Engineer: The target is a bacterial transcriptional regulator of the PadR family. An antibody Fv addresses a site made of helices, strands and a loop.

Target sequence: MILVRKCSRQTLALLGALMEQPRTWQHGYELSKGTGLKSGTLYPILIRLSDQGLLDSRWKDAERPGRPPRHVYRLTGSGLALAREQVRVAAESGFGLRPIKAGER

Starting Fv: VH: QITLKESGPTLVKPTQTLTLTCTFSGFSLSTDNVIISWIRQPPGKALEWLASIDADKPLGNNPSLKSRLTVTKDTSKNQVVLTMTNMDPVDTATYYCARVTVRLGPVRGLNIWGQGTLVTVSS VL: DIQMTQSPSSLSTSVGDRVTITCRASQDIEALLAWYQQKPGKAPKLLIYAASFLKSGVASRFSGSGSGTDFTFTISSLQPEDVATYFCQQALTPVLTFGQGTKLEIK

Backbone model:
Amino acid sequence: MILVRKCSRQTLALLGALMEQPRTWQHGYELSKGTGLKSGTLYPILIRLSDQGLLDSRWKDAERPGRPPRHVYRLTGSGLALAREQVRVAAESGFGLRPIKAGER
Amino acid sequence: QITLKESGPTLVKPTQTLTLTCTFSGFSLSTDNVIISWIRQPPGKALEWLASIDADKPLGNNPSLKSRLTVTKDTSKNQVVLTMTNMDPVDTATYYCARVTVRLGPVRGLNIWGQGTLVTVSS
Amino acid sequence: DIQMTQSPSSLSTSVGDRVTITCRASQDIEALLAWYQQKPGKAPKLLIYAASFLKSGVASRFSGSGSGTDFTFTISSLQPEDVATYFCQQALTPVLTFGQGTKLEIK
Repeated sequence: MILVRKCSRQTLALLGALMEQPRTWQHGYELSKGTGLKSGTLYPILIRLSDQGLLDSRWKDAERPGRPPRHVYRLTGSGLALAREQVRVAAESGFGLRPIKAGER
Repeated sequence: QITLKESGPTLVKPTQTLTLTCTFSGFSLSTDNVIISWIRQPPGKALEWLASIDADKPLGNNPSLKSRLTVTKDTSKNQVVLTMTNMDPVDTATYYCARVTVRLGPVRGLNIWGQGTLVTVSS
Repeated sequence: DIQMTQSPSSLSTSVGDRVTITCRASQDIEALLAWYQQKPGKAPKLLIYAASFLKSGVASRFSGSGSGTDFTFTISSLQPEDVATYFCQQALTPVLTFGQGTKLEIK
């Protein structure tokens, strides 16, 4: 598997929000507010991360009685490792994104 | 191949309790982290969600039917069971079981359905 | 509960035409909307999830868009096998709710 060395700015924002408290399960609306990503942009990224085995999710009961449960998200162990690498790479290069070609690292 | 099949009575009298079984193959409720949902459709009408369950516990019942519904599982038989009390002619519908994975389940939709079973409630 | 309102309730059009069906949620459901196709006597078939993601194996003429409260389902070029009823479904909460359906026919 060839991993992307750099992520888009939108993906980096989401990874950053998820890795700041990696043990905390976060709601979609919290991630949207924290990153500035609208749901139409947020969910495609969450889906891609999940398809790569980088994201976990579950239902979480509401804190307030009478409110419905909502779906919550956090990085897997693999997802956290990728997020840390991507943030480090972005800090060194100023948020460039370049697709990884076969045979490159 | 992943399959689900609903089974149970096709005719029930008013006030009786309906018990439907969803039998599945090609996956395990406990080891594959899936959600099984029960949905019904009265003839010519919209789909209505009834209840959902995962490997650990029931995940909720339709509030308008809450006290009438119980969902249980038998993981050794790959079965999920719906019990609905005090049946009435308005409960006549096709009853489906359907599956999603736990990871992003709501985002991914109900991707695998049983064929459905028509339950008629009449004298 | 989150109410889902589909429009139109029925539609009759020709093979090759572009079909558009809309779905409105009574509150913001982010992008947590799915589209289903149902033929008579059959279980629903998932076509689109997360408003815009095409399920694997579904024809590319089907598409979806939208977020928040307003969502659109499109068939770019209607085929005879697309005669069916189409439903939207919100999944923001575990109390899933479905649209009333749009019956699509070929004239």

Analyst: Every structure here is a model of the complex, and every outcome is a prediction rather than a measurement. Numbering runs sequentially along each chain, with no antibody scheme. Heavy and light residues belong to the binder, and each candidate is compared with the parent, the best design so far.

Engineer: Heavy Arg108, in CDR-H3, hydrogen-bonds to target Ser50 and forms a salt bridge with Asp51. What does R108F do?

Analyst: It ranks far worse, with no reliable placement on the target. Phenylalanine offers neither charge nor side-chain hydrogen bonds, so it probably cannot satisfy this polar patch.

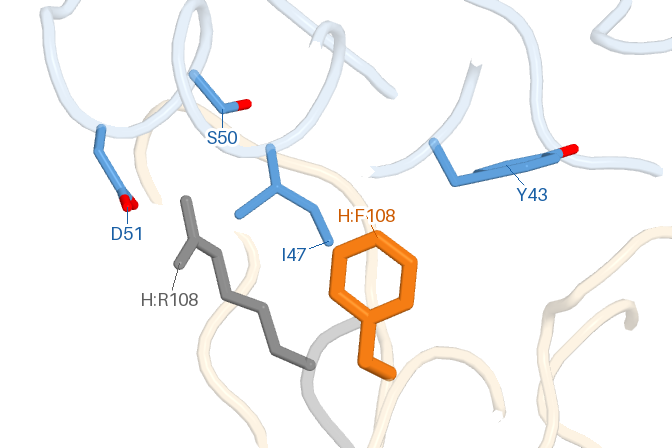
Heavy R108F, with the old side chain gray, the new one orange, and target Tyr43, Ile47, Ser50 and Asp51 blue. Throughout, dashed lines are the polar contacts of just the one model drawn; the description keeps to bonds found in a majority of the models.

Engineer: Heavy Gly105, in the same loop, only grazes target His71. What about G105F?

Analyst: A large predicted loss, and the binding geometry becomes uncertain. The loop may need glycine's small size or backbone freedom.

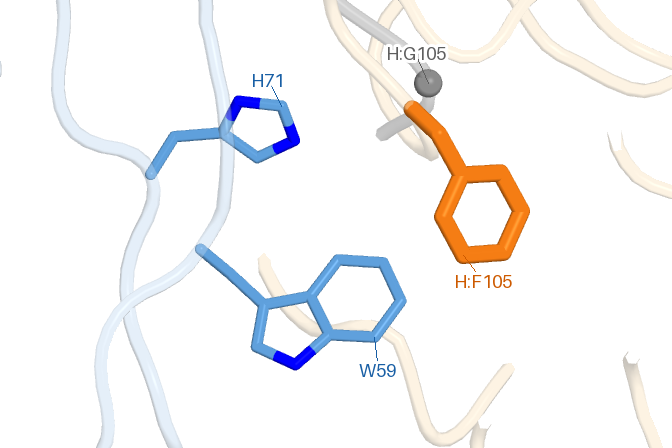
Heavy G105F with target Trp59 and His71.

Engineer: Suppose heavy R108S comes with light F53D? The arginine engages target Ser50 and Asp51, while light Phe53, in CDR-L2, rests against target Pro44 and Ile47.

Analyst: Predicted affinity is much lower, and no convincing complex emerges. Losing the salt bridge and placing a charge beside nonpolar residues could each be responsible.

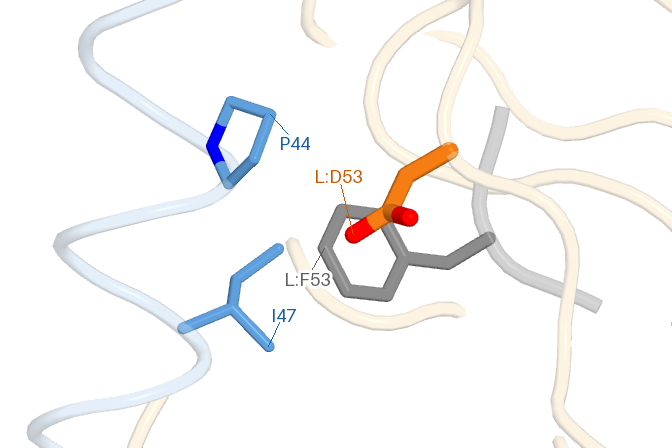
Light F53D with target Pro44 and Ile47.

Engineer: Light Glu30, in CDR-L1, lies against target Tyr43 and hydrogen-bonds to it. How does E30S fare?

Analyst: It is computed to be highly unfavorable, leaving the pose unresolved. Serine may be too short to keep either interaction.

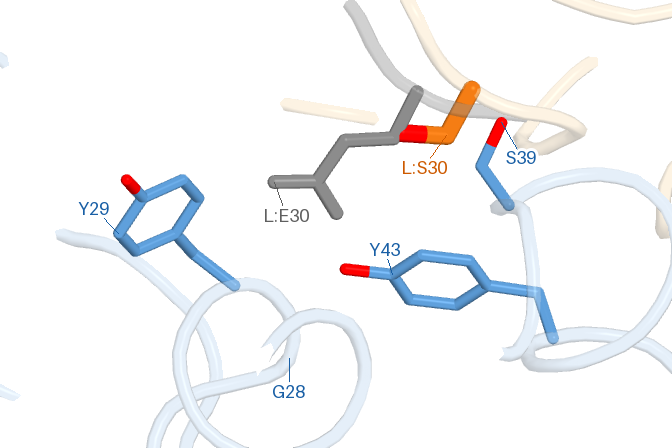
Light E30S with target Gly28, Tyr29, Ser39 and Tyr43.

Engineer: Heavy Arg103, in CDR-H3, forms a salt bridge with target Asp56. And R103S?

Analyst: It ranks about the same, so the parent stays. Serine hydrogen-bonds to target Ser50, perhaps offsetting the lost bridge.

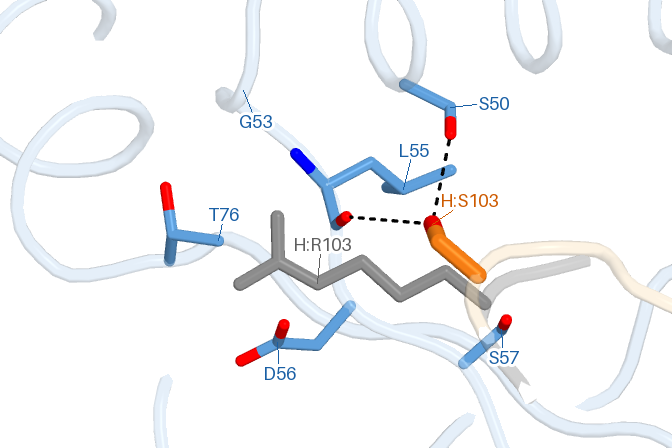
Heavy R103S with target Ser50, Asp56 and Ser57.

Engineer: Heavy Val107, in CDR-H3, touches target Tyr43 and Ile47, and light Leu92, in CDR-L3, touches target Arg70. What if V107L and L92P come together?

Analyst: The modelled interface deteriorates sharply, with no dependable pose. Leucine might crowd the target helix, or proline might distort CDR-L3; their effects cannot be separated.

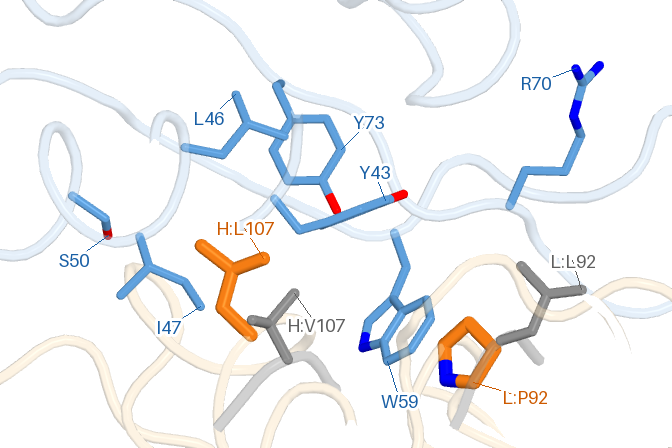
Heavy V107L and light L92P with target Tyr43, Ile47 and Arg70.

Engineer: Light Val95, in CDR-L3, has no consistent target contact. What happens with V95E?

Analyst: A large predicted gain, and this candidate becomes the parent. Glutamate has no consistent contact either, but CDR-H3 rearranges. The heavy Gly105 backbone gains hydrogen bonds to target Ser57 and His71, and heavy Pro106 meets target Tyr43. Heavy Leu104 gives up its packing against target Ser50 and Tyr73 and its backbone bond to Ser57. The loop probably sits better this way, though the contacts do not explain how glutamate brings that about.

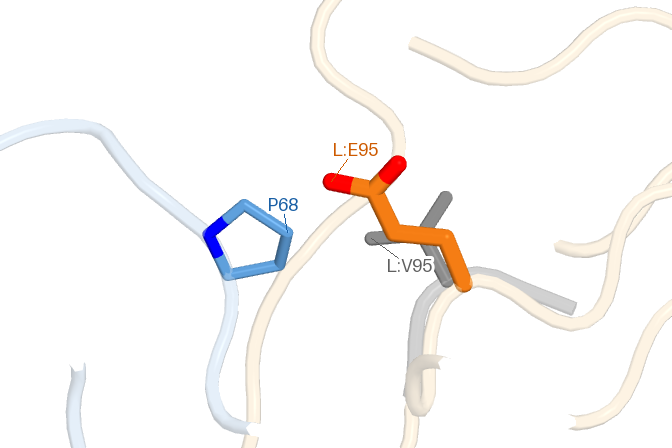
Light V95E with target Pro68.

Engineer: Heavy Val107 now lies against target Trp59 and His71. What does V107P give?

Analyst: It ranks better and is carried forward. Proline keeps both partners, so the benefit may come from stiffening the loop while fitting against their aromatic rings.

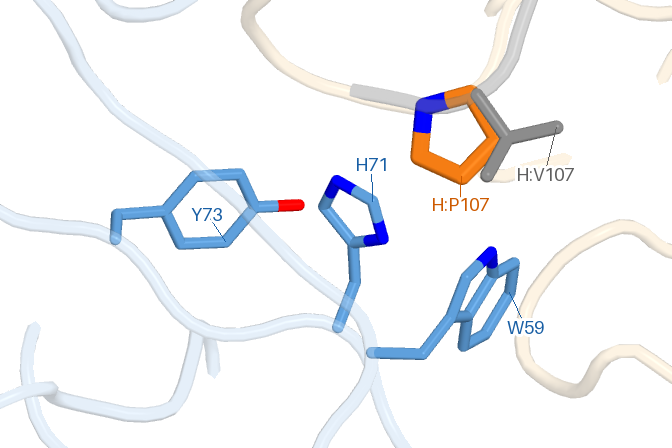
Heavy V107P with target Trp59, His71 and Tyr73.

Engineer: Heavy Ile35, in CDR-H1, also contacts target Trp59. How about I35V?

Analyst: Predicted affinity is essentially unchanged, and isoleucine stays. The shorter valine hardly reaches the tryptophan, suggesting that this contact contributes little.

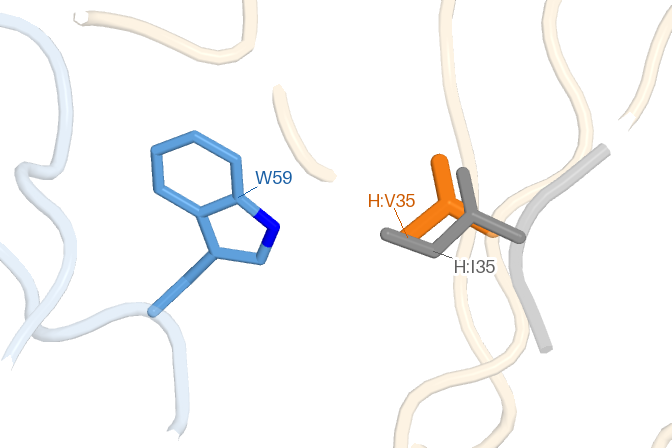
Heavy I35V with target Trp59.

Engineer: The heavy Gly105 backbone bonds to target Ser57 and His71, and light Tyr49, in the framework, leans on target Ile47. What of G105A with Y49F?

Analyst: The pair ranks far worse. Alanine's backbone bonds to target Ser50 instead, and phenylalanine only brushes target Ile47. Heavy Val102 picks up a backbone bond to target Ser57, heavy Leu104 leaves target Asp56, and heavy Arg108 loses its bond to target Ser50. The added methyl plausibly displaces the loop, consistent with G105F, but Y49F may contribute.

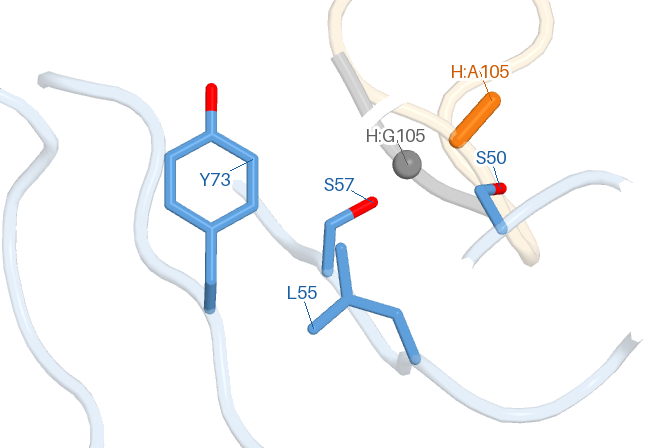
Heavy G105A with target Ser50, Leu55, Ser57 and Tyr73.

Engineer: And heavy I35V with heavy L104I? The existing residues touch target Trp59 and Asp56, respectively.

Analyst: The result is computed to be neutral, so neither is kept. Valine again skims target Trp59, while isoleucine preserves the Asp56 contact, apparently an equivalent nonpolar substitute.

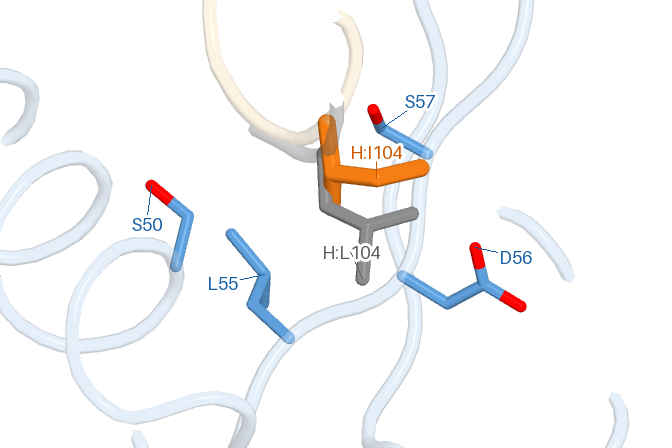
Heavy L104I with target Ser50, Leu55, Asp56 and Ser57.

Engineer: Heavy Pro107 sits against target Trp59 and His71. What follows from P107S?

Analyst: A predicted loss. Serine retains only a glancing contact with target His71, which suggests that this position needs the nonpolar surface valine and proline supply.

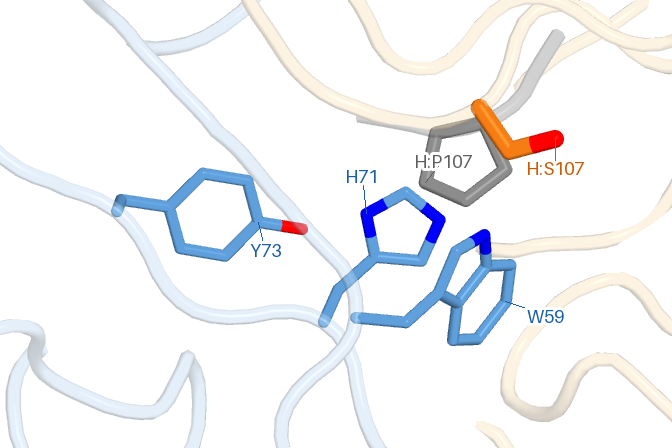
Heavy P107S with target Trp59, His71 and Tyr73.

Engineer: Light Leu32, in CDR-L1, contacts target Tyr43, and light Phe53 covers target Pro44 and Ile47. How do L32F and F53G fare together?

Analyst: Predicted affinity is far lower, and the binder has no trustworthy placement. Added bulk may crowd the tyrosine while glycine removes hydrophobic packing. Both candidates lacking light Phe53 do badly, but neither isolates it.

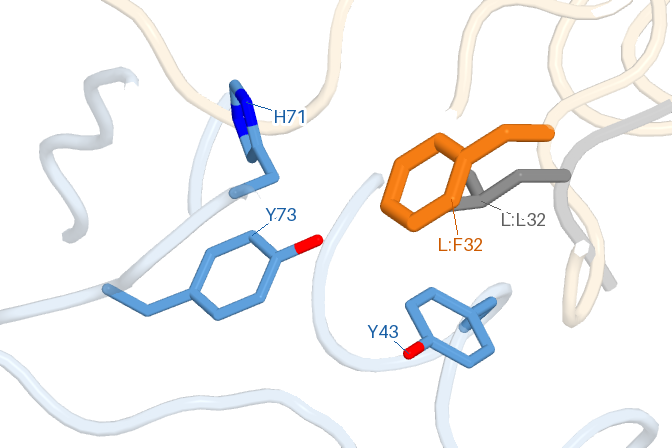
Light L32F with target Tyr43, His71 and Tyr73.

Engineer: Light Pro94, in CDR-L3, nestles against target Trp59 and Pro69. What about P94Y?

Analyst: It ranks worse. Tyrosine touches the same residues, so the contacts leave this unexplained. Proline may help hold the loop's shape.

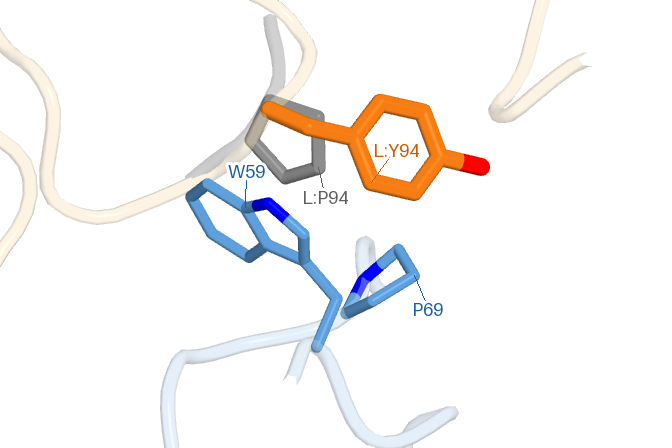
Light P94Y with target Trp59 and Pro69.

Engineer: In CDR-H3, heavy Val100 has no stable target contact, and heavy Leu104 touches target Asp56. What do V100S and L104R do together?

Analyst: The modelled interface improves, and both enter the parent. Arginine keeps the packing, adds a salt bridge to target Asp56 and bonds through its backbone to target Ser50. Serine makes no lasting contact. Charge pairing is the likely reason, though an indirect contribution from V100S cannot be excluded.

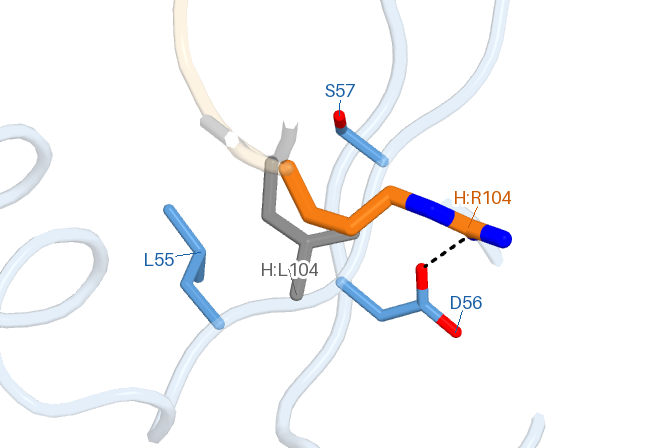
Heavy L104R with target Leu55, Asp56 and Ser57.

Engineer: Light Thr93, in CDR-L3, rests on target Pro68. And T93G?

Analyst: It ranks level with the parent, so threonine stays. Glycine only grazes target Trp59, Pro69 and Arg70, but light Glu95 gains a salt bridge to that arginine, possibly compensating for the lost packing.

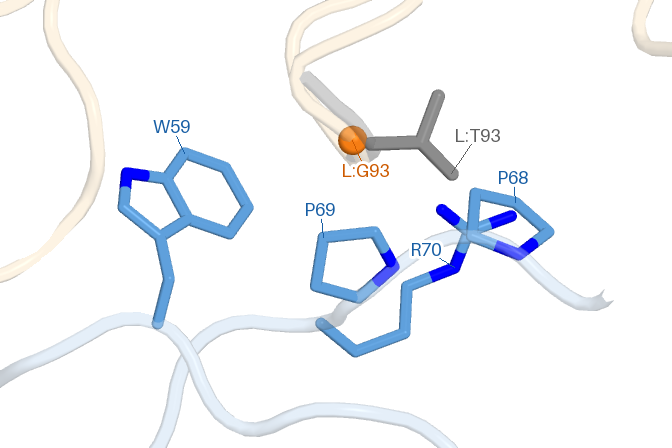
Light T93G with target Trp59, Pro68, Pro69 and Arg70.

Engineer: Light Glu30 still has its packing and hydrogen bond with target Tyr43. What does E30M do?

Analyst: Predicted affinity is lower. Methionine contacts target Tyr29, Ser39 and Tyr43 without the hydrogen bond. Heavy Gly105 also loses its bond to target His71, and light Leu92 its contact with target Arg70. Alongside E30S, this suggests a need for both reach and a good hydrogen-bond acceptor.

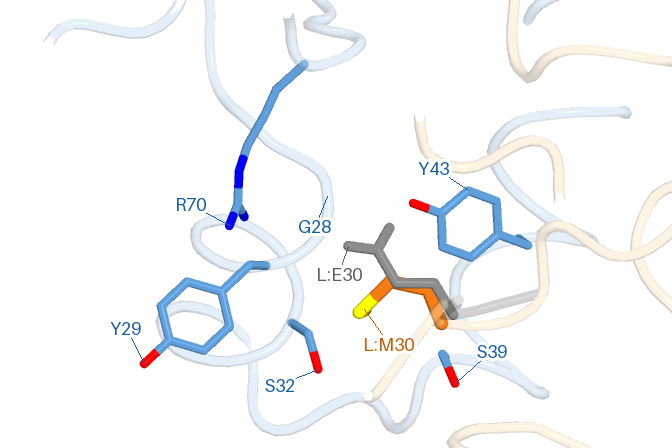
Light E30M with target Tyr29, Ser39, Tyr43 and Arg70.

Engineer: Back at light Thr93, against target Pro68, how does T93F compare?

Analyst: It is computed to be unfavorable. Phenylalanine keeps that contact and light Ala31 gains one with target Ser39, so the contacts offer no clear cause. Since glycine is tolerated, bulk may be the problem.

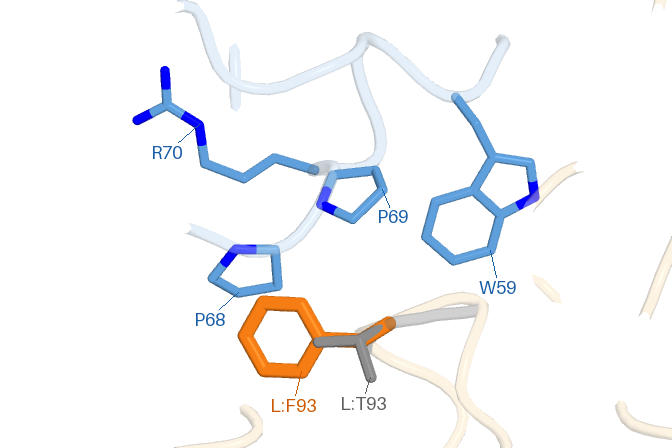
Light T93F with target Trp59, Pro68, Pro69 and Arg70.

Engineer: Which design ranks best overall?

Analyst: The one carrying light V95E and heavy V100S, L104R and V107P. It ranks far better than the start, and its interface is predicted with confidence.

Final Fv: VH: QITLKESGPTLVKPTQTLTLTCTFSGFSLSTDNVIISWIRQPPGKALEWLASIDADKPLGNNPSLKSRLTVTKDTSKNQVVLTMTNMDPVDTATYYCARSTVRRGPPRGLNIWGQGTLVTVSS VL: DIQMTQSPSSLSTSVGDRVTITCRASQDIEALLAWYQQKPGKAPKLLIYAASFLKSGVASRFSGSGSGTDFTFTISSLQPEDVATYFCQQALTPELTFGQGTKLEIK

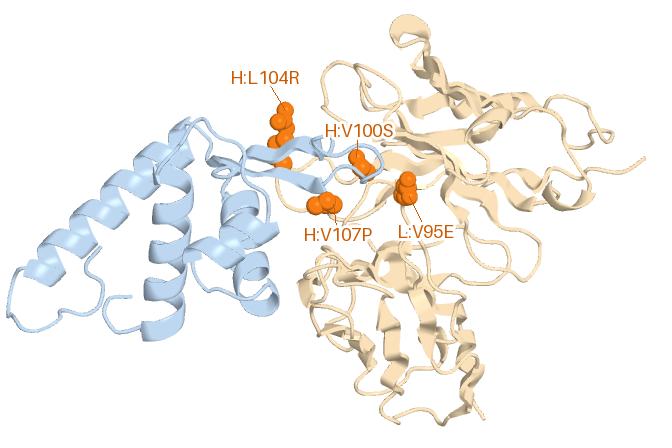
The whole final complex, with the target pale blue, the binder pale orange, and side chains that differ from the start as orange spheres.

Engineer: What does this target want from a binder?

Analyst: The predictions favor a CDR-H3 with a compact center flanked by positive charges. Heavy Gly105 bonds through its backbone to target Ser57 and His71. Heavy Pro106, never varied, fits against target Tyr43, Leu46, Ile47 and Tyr73, while heavy Pro107 suits target Trp59 and His71 better than valine or serine does. On either side, heavy Arg104 pairs with target Asp56, and heavy Arg108 with target Ser50 and Asp51. Heavy Arg103 also ends up paired with target Asp51, although it is replaceable in the starting design.

On the light chain, they favor Glu30 for hydrogen bonding to target Tyr43, Pro94 against target Trp59 and Pro69, and Glu95, whose large effect appears indirect. Nonpolar light Leu32 and Phe53 seem worth keeping against the target helix, though that evidence comes from paired changes. Heavy position 35 and light position 93 tolerate smaller residues.

The models argue against enlarging heavy Gly105, removing the charge of heavy Arg108, putting serine at heavy 107, making light Glu30 short or nonpolar, and placing aromatic rings at light 93 or 94.